Side-chain replacements in an antibody against a FimD/PapC C-terminal domain

The starting design is an antibody Fv modelled against a FimD/PapC C-terminal domain-containing protein from Enterobacter agglomerans. All structures and binding effects described here are computed, and none is measured.

Target sequence: MPTAGAIIPVKFKIRVGAKAIITLLQPDSTKVPFGSVVRISSDSGNEGIVDNDGKVYMSGLPPEGNLTVIGKTQSLKCPYHLIKNDEAHGLNFFTAKCK

Starting design: VH: DVQLQESGPSLVKPSQTLSLTCSVTGDSIIFRGGSWIRKFPGNRLEYMGYVFIFGSIGYNPSLKSRISITRDTSKNQYYLDLNSVTTEDTATYYCANSIQNYWGQGTLVTVSA VL: DIVLTQSPATLSVTPGNSVSLSCRASQSVEIAVHWYQQKSHESPRLLIKAVDILESGIPSRFSGSGSGTDFTLSINSVETEDFGMYFCQQFYTSHRTFGGGTKLEIK

Here is the predicted structure of the unmutated complex.
Amino acid sequence: MPTAGAIIPVKFKIRVGAKAIITLLQPDSTKVPFGSVVRISSDSGNEGIVDNDGKVYMSGLPPEGNLTVIGKTQSLKCPYHLIKNDEAHGLNFFTAKCK
Amino acid sequence: DVQLQESGPSLVKPSQTLSLTCSVTGDSIIFRGGSWIRKFPGNRLEYMGYVFIFGSIGYNPSLKSRISITRDTSKNQYYLDLNSVTTEDTATYYCANSIQNYWGQGTLVTVSA
Amino acid sequence: DIVLTQSPATLSVTPGNSVSLSCRASQSVEIAVHWYQQKSHESPRLLIKAVDILESGIPSRFSGSGSGTDFTLSINSVETEDFGMYFCQQFYTSHRTFGGGTKLEIK
């Protein structure tokens, strides 16, 4: 995960980006199942786990991109786009529908 | 880096409560989940249960009557309480994050009279 | 409980050769299987998520396959650092269960 051309201390991973609690919906609009693993597609080491009600906490989110759900039956791709006011100096809340 | 470390007694008498602490450094647990796993003599692993970020708690059905998993986000710690232990509870106890890609070093707990 | 049966219990191999480790579930778990490695005196190390997704930092000689009830961990050209215990885990249910393990040892 360290970037090329920089010396990064081995004990820290620094992620720049937004923090969010995201509700993830499957293509049929049902919630992504409890226990599914979610990663930021552009940063495969940045992962979270889905809790009840399809909710996952992620940090280091780019302003837009995709999440990858490593699901129990299939992998899902969940595009998102953060709205500027979602960065009210802390935690963002949004829903992403996966494909 | 995220680090987890188990602490607690290495020897517990039968019928007592085993209490372990998992201390987390390098990340806040406020929006994270944790789990407890144990390894018996003979290399059998057993998932004991979890506490996830929105208050979800689940226990191994065989332990449900005597296990409690809790957390204190102000201390950045997870806890395991296992009541009424027997010699069959002798194992190395691990805490791990909910994804199980970070594990503590493990602590051996022996239950003996 | 969903029972995972791993075979063989012990697998002896000469470094450089390839091996496959088996994990069989007592009921379908679809693709909800992880694989772990545990070396002596170390904690388990996650290798592969959901059948075939390598964890960051795991060498590409490790791969996984399967679905339903039958799963395989393959190591192409075993290296000396690969010897140890290998466990599968199902995460299909919230009560996750582990297989009994396969010991990979030098022939």

Binder residues carry H: for the heavy chain or L: for the light chain, and target residues have no prefix. Numbering is sequential along each chain.

In CDR-H1, H:F31 rests on I21, Y57 and L91. CDR-H2 covers F34 and I49 and hydrogen-bonds to D51 and N52, while CDR-H3 lies along the strand from E47 to I49. The light chain holds the loop around K72, partly through backbone hydrogen bonds. Nearby, E47 forms a salt bridge with L:K49 and sits close to the like charge of L:E55. This design is the first running best.

1. The first mutant combines H:F52N and L:K49V. H:F52 lies against F34, I49 and D51, and L:K49 pairs with E47. The pair is predicted to weaken binding greatly, so the starting design stays. No reliable pose emerges. Losing either a broad nonpolar contact or a salt bridge could be costly, and the two effects cannot be separated.

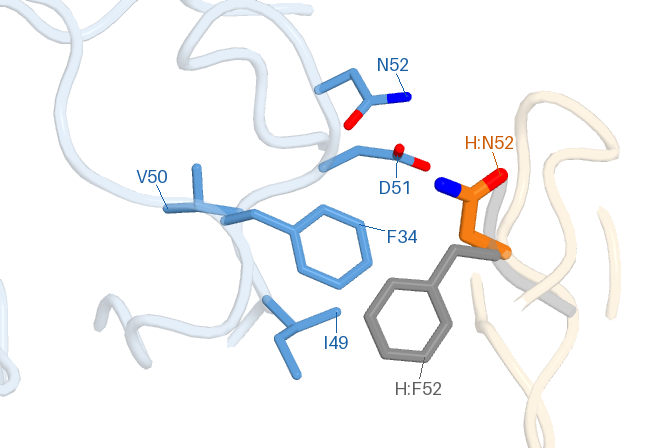
H:F52N is laid onto the earlier pose near F34, I49 and D51, with the old side chain gray, the new one orange and target residues blue. Throughout, dashed lines are the polar contacts of just the one model drawn; the text follows the consensus of the predictions, so the two can differ.

2. H:I53L alters a CDR-H2 residue that touches D51 and makes a backbone hydrogen bond to it. This mutant is inferior by the score and is set aside. Its placement is uncertain, but moving the side-chain branch one carbon outward may fit less well in these surroundings.

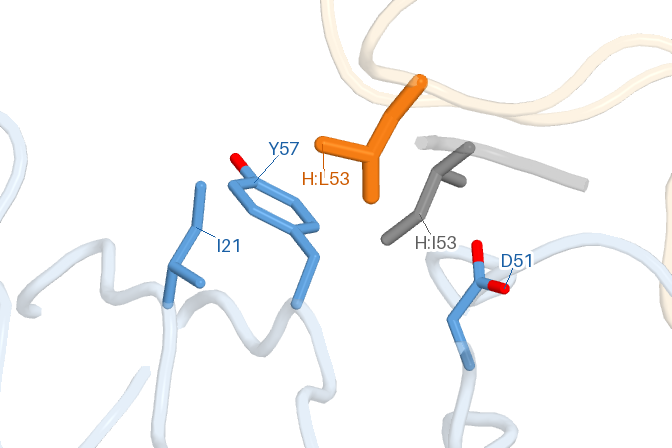
H:I53L is shown with I21, D51 and Y57.

3. H:R32K and H:F54K introduce two lysines. H:R32 leans on Y57, and H:F54 contacts I21, D51 and K55, with a backbone hydrogen bond to D51. The mutant underperforms in silico and is dropped. Its contacts are unresolved, though trading a ring for a positive charge beside I21 and K55 is a plausible liability.

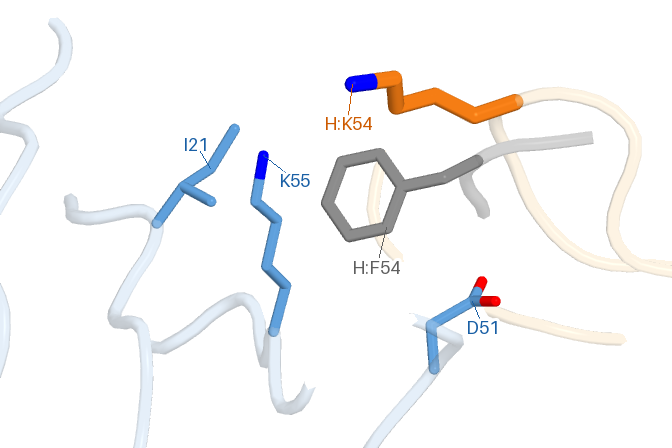
H:F54K is overlaid on the earlier pose beside I21, D51 and K55.

4. L:E30W and L:F91W both face the target loop, where L:E30 touches T73 and L:F91 meets K72 through packing and a backbone hydrogen bond. Together they are expected to hurt badly, and neither is kept. The model settles on no trustworthy arrangement, perhaps because the loop leaves too little room for two tryptophans.

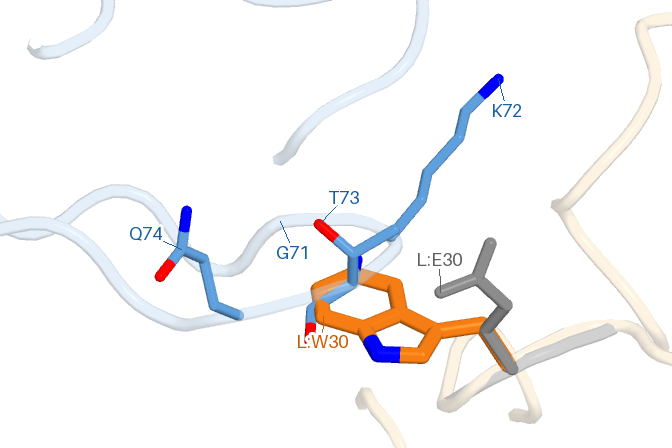
L:E30W is placed on the earlier pose near K72, T73 and Q74.

5. H:S56M replaces a serine that touches F34 and hydrogen-bonds to D51 and N52. Binding is predicted to weaken sharply, so serine remains. The new geometry is unclear, but methionine lacks the hydroxyl and probably crowds this polar spot.

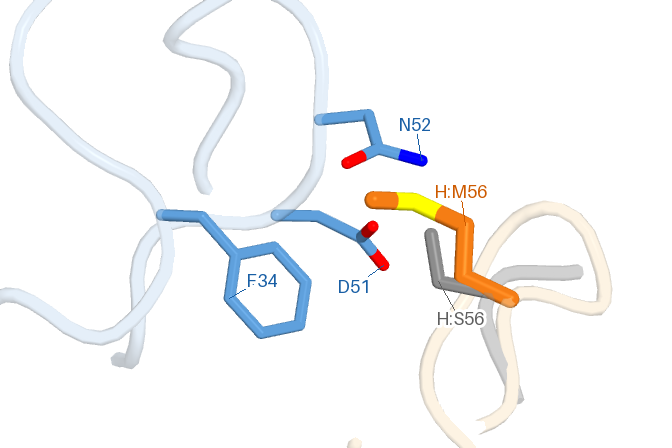
H:S56M appears on the earlier pose with F34, D51 and N52.

6. L:R96K changes a CDR-L3 arginine that only grazes G35 and I49. The mutant is far inferior by the score and is discarded. It has no dependable pose, and such faint contacts do not explain the loss. Since the charge is preserved, arginine's shape or hydrogen bonding may matter, possibly within the antibody.

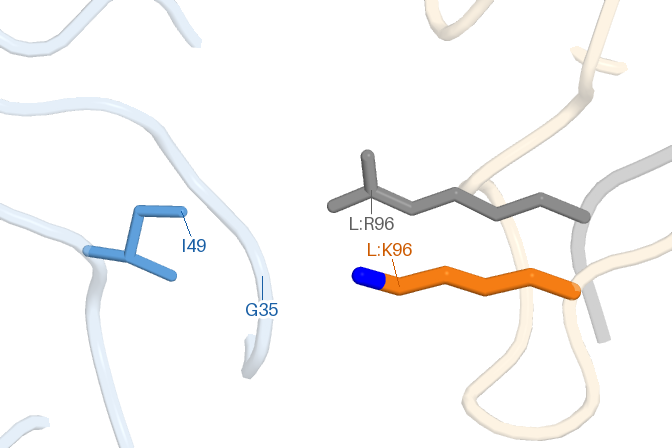
L:R96K is drawn beside G35 and I49.

7. H:F52D comes with L:I31L. H:F52 covers F34, I49 and D51, while L:I31 lies along K72, T73 and Q74, bonding backbone to backbone with K72. The combination underperforms heavily in silico and is not retained. Its binding mode is uncertain. Aspartate would likely suit neither the nonpolar patch nor the negative D51, although the leucine may also contribute.

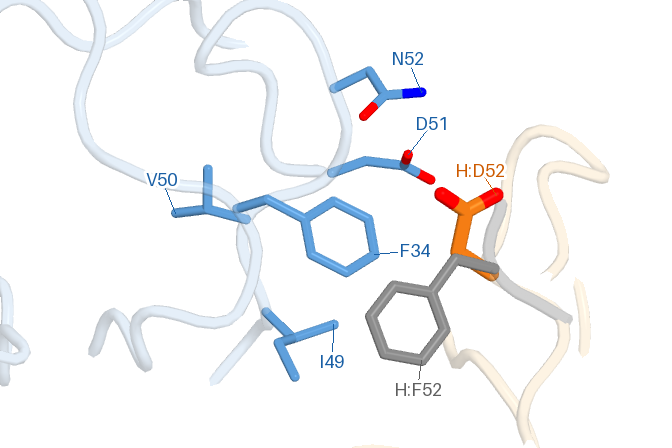
H:F52D is superimposed on the earlier pose near F34, I49 and D51.

8. This mutant carries H:Y102W, L:A50I and L:F91E. H:Y102 has no persistent target contact, L:A50 brushes I70 and G71, and L:F91 engages K72. The trio is expected to hurt greatly, leaving the running best unchanged. No firm structure is available. Glutamate might seem a natural partner for K72, but lost aromatic packing or added bulk elsewhere could outweigh any attraction.

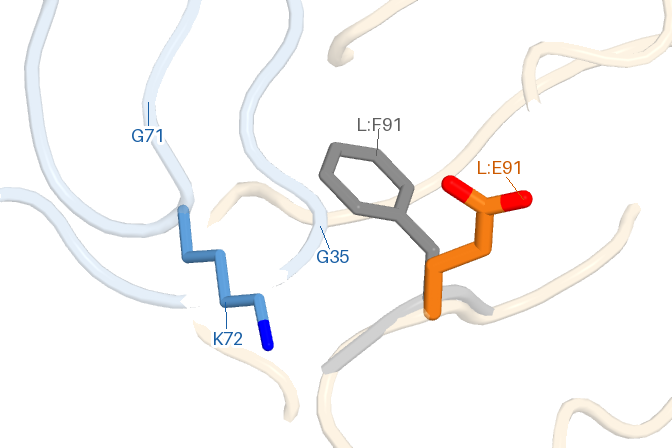
L:F91E is set on the earlier pose with G35, G71 and K72.

9. H:S98A removes the hydroxyl from a CDR-H3 serine resting on I49. It is predicted to strengthen binding greatly, and the mutant becomes the running best. Alanine still touches I49. In addition, H:I99 reaches I49, L:K49 meets V37, and L:A32 forms a hydrogen bond between its backbone and that of K72. A methyl group probably suits the nonpolar I49 better than a partly buried hydroxyl does, letting both chains settle against the target.

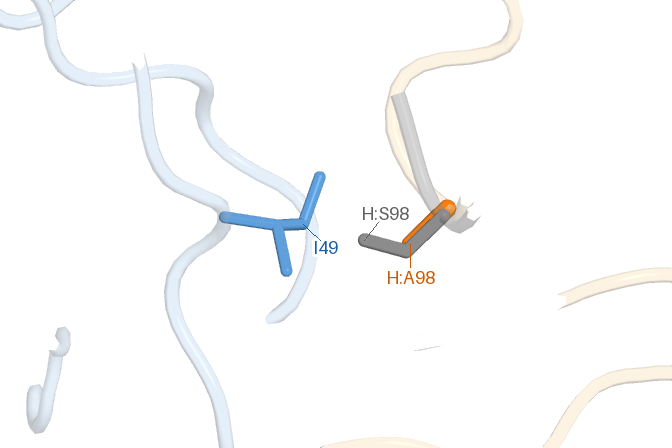
H:S98A is shown next to I49.

10. H:I30E, H:I53L and L:S94K are added to the design carrying H:S98A. Here H:I30 makes no lasting contact, H:I53 touches D51 and Y57, and L:S94 touches F34. The result is superior by the score, and all three carry forward. H:E30 skims Y57, H:L53 keeps the earlier contacts and adds V56, and L:K94 retains F34 while hydrogen-bonding to N52. These additions may explain the gain, but none is isolated. H:I53L alone underperforms in mutant 2, so it either depends on its context or is offset by its partners.

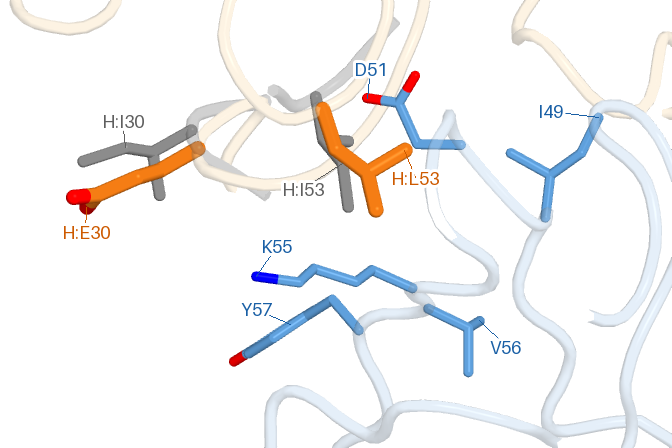
H:I53L and H:I30E are shown with D51, V56 and Y57.

11. H:F52G removes the side chain covering F34, I49 and D51. Predicted binding weakens severely, and the replacement is rejected. Glycine retains only a glancing contact with D51. H:L53 trades Y57 for K55, while H:F54 loses K55 and its backbone hydrogen bond to D51. This single replacement suggests that the side chain both fills the patch and positions the neighboring loop residues.

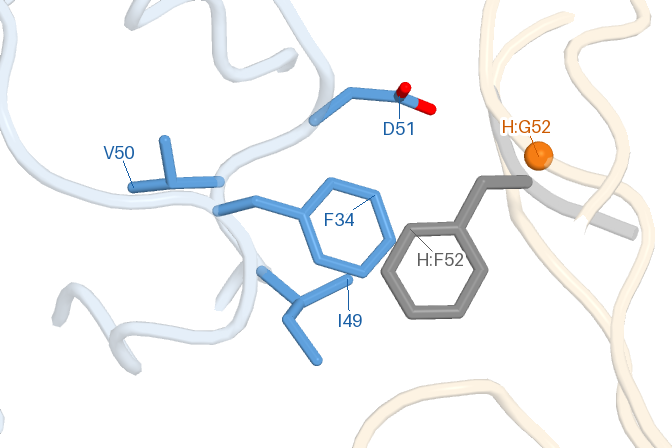
H:F52G is drawn with F34, I49 and D51.

12. H:F31G, L:I53L and L:R96D come together. H:F31 sits on I21, Y57 and L91, L:I53 contacts I70, and L:R96 lightly meets G35 and I49. The mutant underperforms by a wide margin in silico and is dropped. It cannot be placed with confidence. Removing the ring and reversing the charge are both plausible causes.

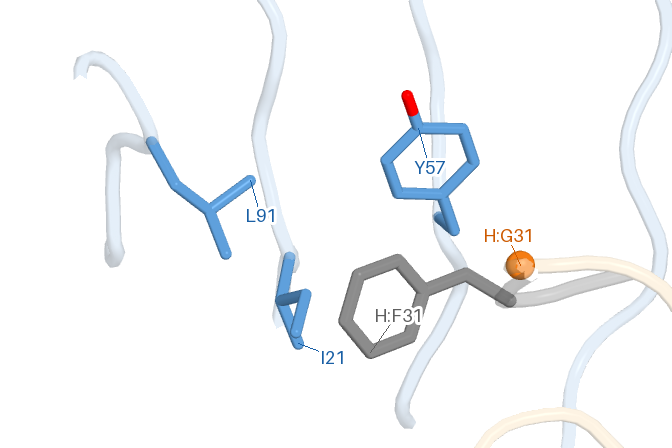
H:F31G is shown facing I21, Y57 and L91.

13. The replacements are H:R32L, H:Y50R and H:S56V. In the running best, H:R32 contacts Y57, H:Y50 lies against F34, and H:S56 hydrogen-bonds to D51. The set is expected to hurt substantially and is not adopted. The new contacts are unknown. Losing the serine hydroxyl echoes mutant 5, though the changes beside F34 and Y57 may matter as much.

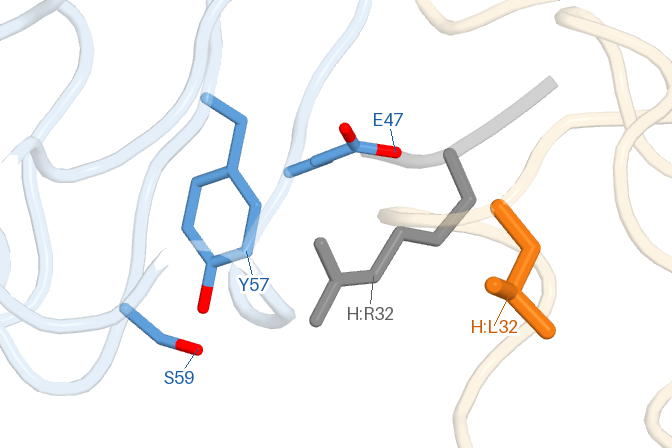
H:R32L is laid over the earlier pose near E47, Y57 and S59.

14. H:L53M and H:F54Y are joined by L:R96F. H:L53 touches D51, V56 and Y57, H:F54 touches I21, D51 and K55, and L:R96 grazes G35 and I49. By the score this mutant is far inferior, so the running best holds. H:M53 now meets I21, K55 and V56, H:Y54 keeps only I21, and L:F96 reaches F34. The hydrogen bonds from H:53, H:54 and H:56 to D51 disappear, while H:Y50 and H:S56 bond to N52. L:A32 also loses its bond to K72, and L:K49 leaves I70. CDR-H2 seems to slip away from D51, but no single replacement can be blamed.

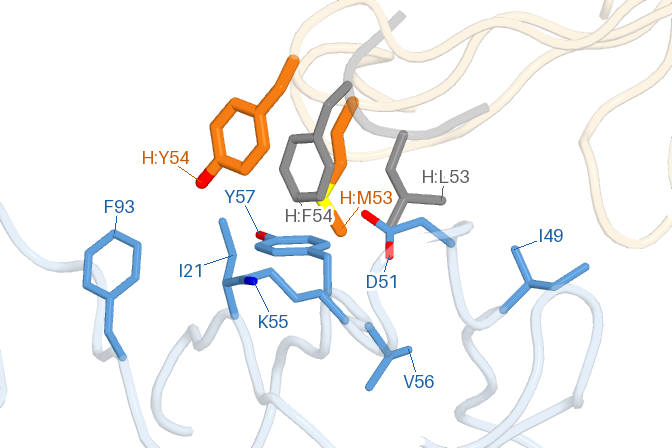
H:L53M and H:F54Y appear with I21, D51, K55, V56 and Y57.

15. H:F52M is paired with L:I31R. H:F52 contacts F34, I49 and D51, and L:I31 runs along K72, T73 and Q74, sharing a backbone hydrogen bond with K72. The pair outperforms the running best in silico and is kept. Methionine preserves the ring's partners, while arginine keeps the backbone bond but packs only against T73. Backbone hydrogen bonds from H:F54 to D51 and from L:A32 and L:F91 to K72 are lost, so the contacts do not explain the gain. Methionine probably supplies the nonpolar bulk that asparagine, aspartate and glycine lack, though the improvement could come from either replacement.

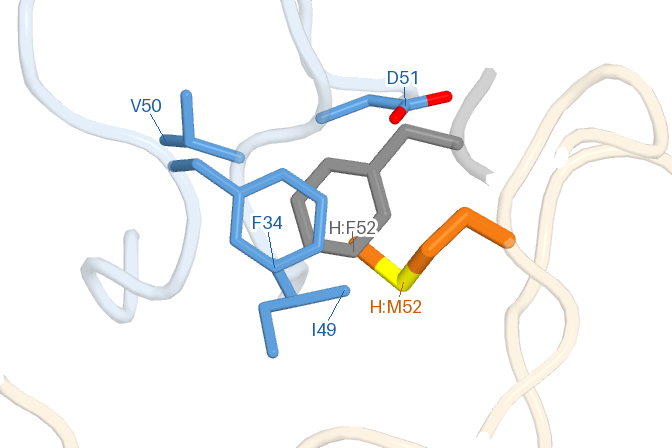
H:F52M is shown against F34, I49 and D51.

The best design overall is mutant 15, which carries H:I30E, H:F52M, H:I53L, H:S98A, L:I31R and L:S94K. It is predicted to bind far more strongly than the starting design, and its interface is modelled with confidence.

Final design: VH: DVQLQESGPSLVKPSQTLSLTCSVTGDSIEFRGGSWIRKFPGNRLEYMGYVMLFGSIGYNPSLKSRISITRDTSKNQYYLDLNSVTTEDTATYYCANAIQNYWGQGTLVTVSA VL: DIVLTQSPATLSVTPGNSVSLSCRASQSVERAVHWYQQKSHESPRLLIKAVDILESGIPSRFSGSGSGTDFTLSINSVETEDFGMYFCQQFYTKHRTFGGGTKLEIK

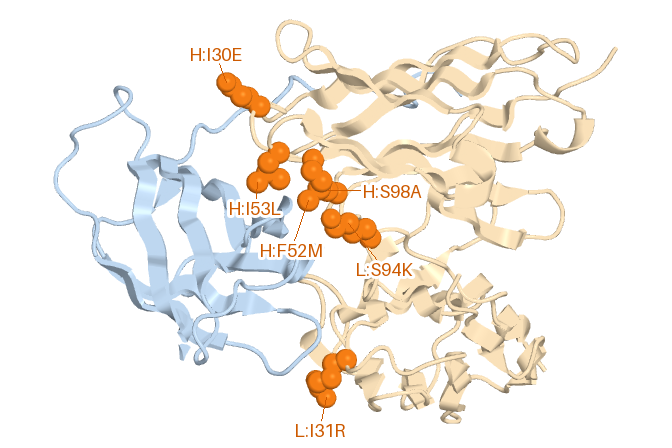
The final complex shows the target in pale blue and the binder in pale orange, with side chains that differ from the start as orange spheres.

Against this target, the predictions favor nonpolar side chains of suitable size around I49 and F34. The clearest case is a small alanine at H:98, beside H:I99, while H:52 calls for something large, such as methionine or phenylalanine. The best design also keeps aromatic rings at H:31 and H:54 over I21, at H:50 against F34, and at L:91 over G35 and G71, although these were only ever replaced in combinations.

Around that packing, the favored polar contacts are a backbone hydrogen bond from H:53 to D51, another from L:31 to K72, the salt bridge from L:K49 to E47, and a hydrogen bond from L:K94 to N52. The predictions also favor retaining serine at H:56 and arginine at L:96, even though neither is prominent in the final interface. They argue against small or polar residues at H:52 and nonpolar bulk at H:56, and more tentatively against enlarging residues beside the K72 loop or drawing CDR-H2 off D51.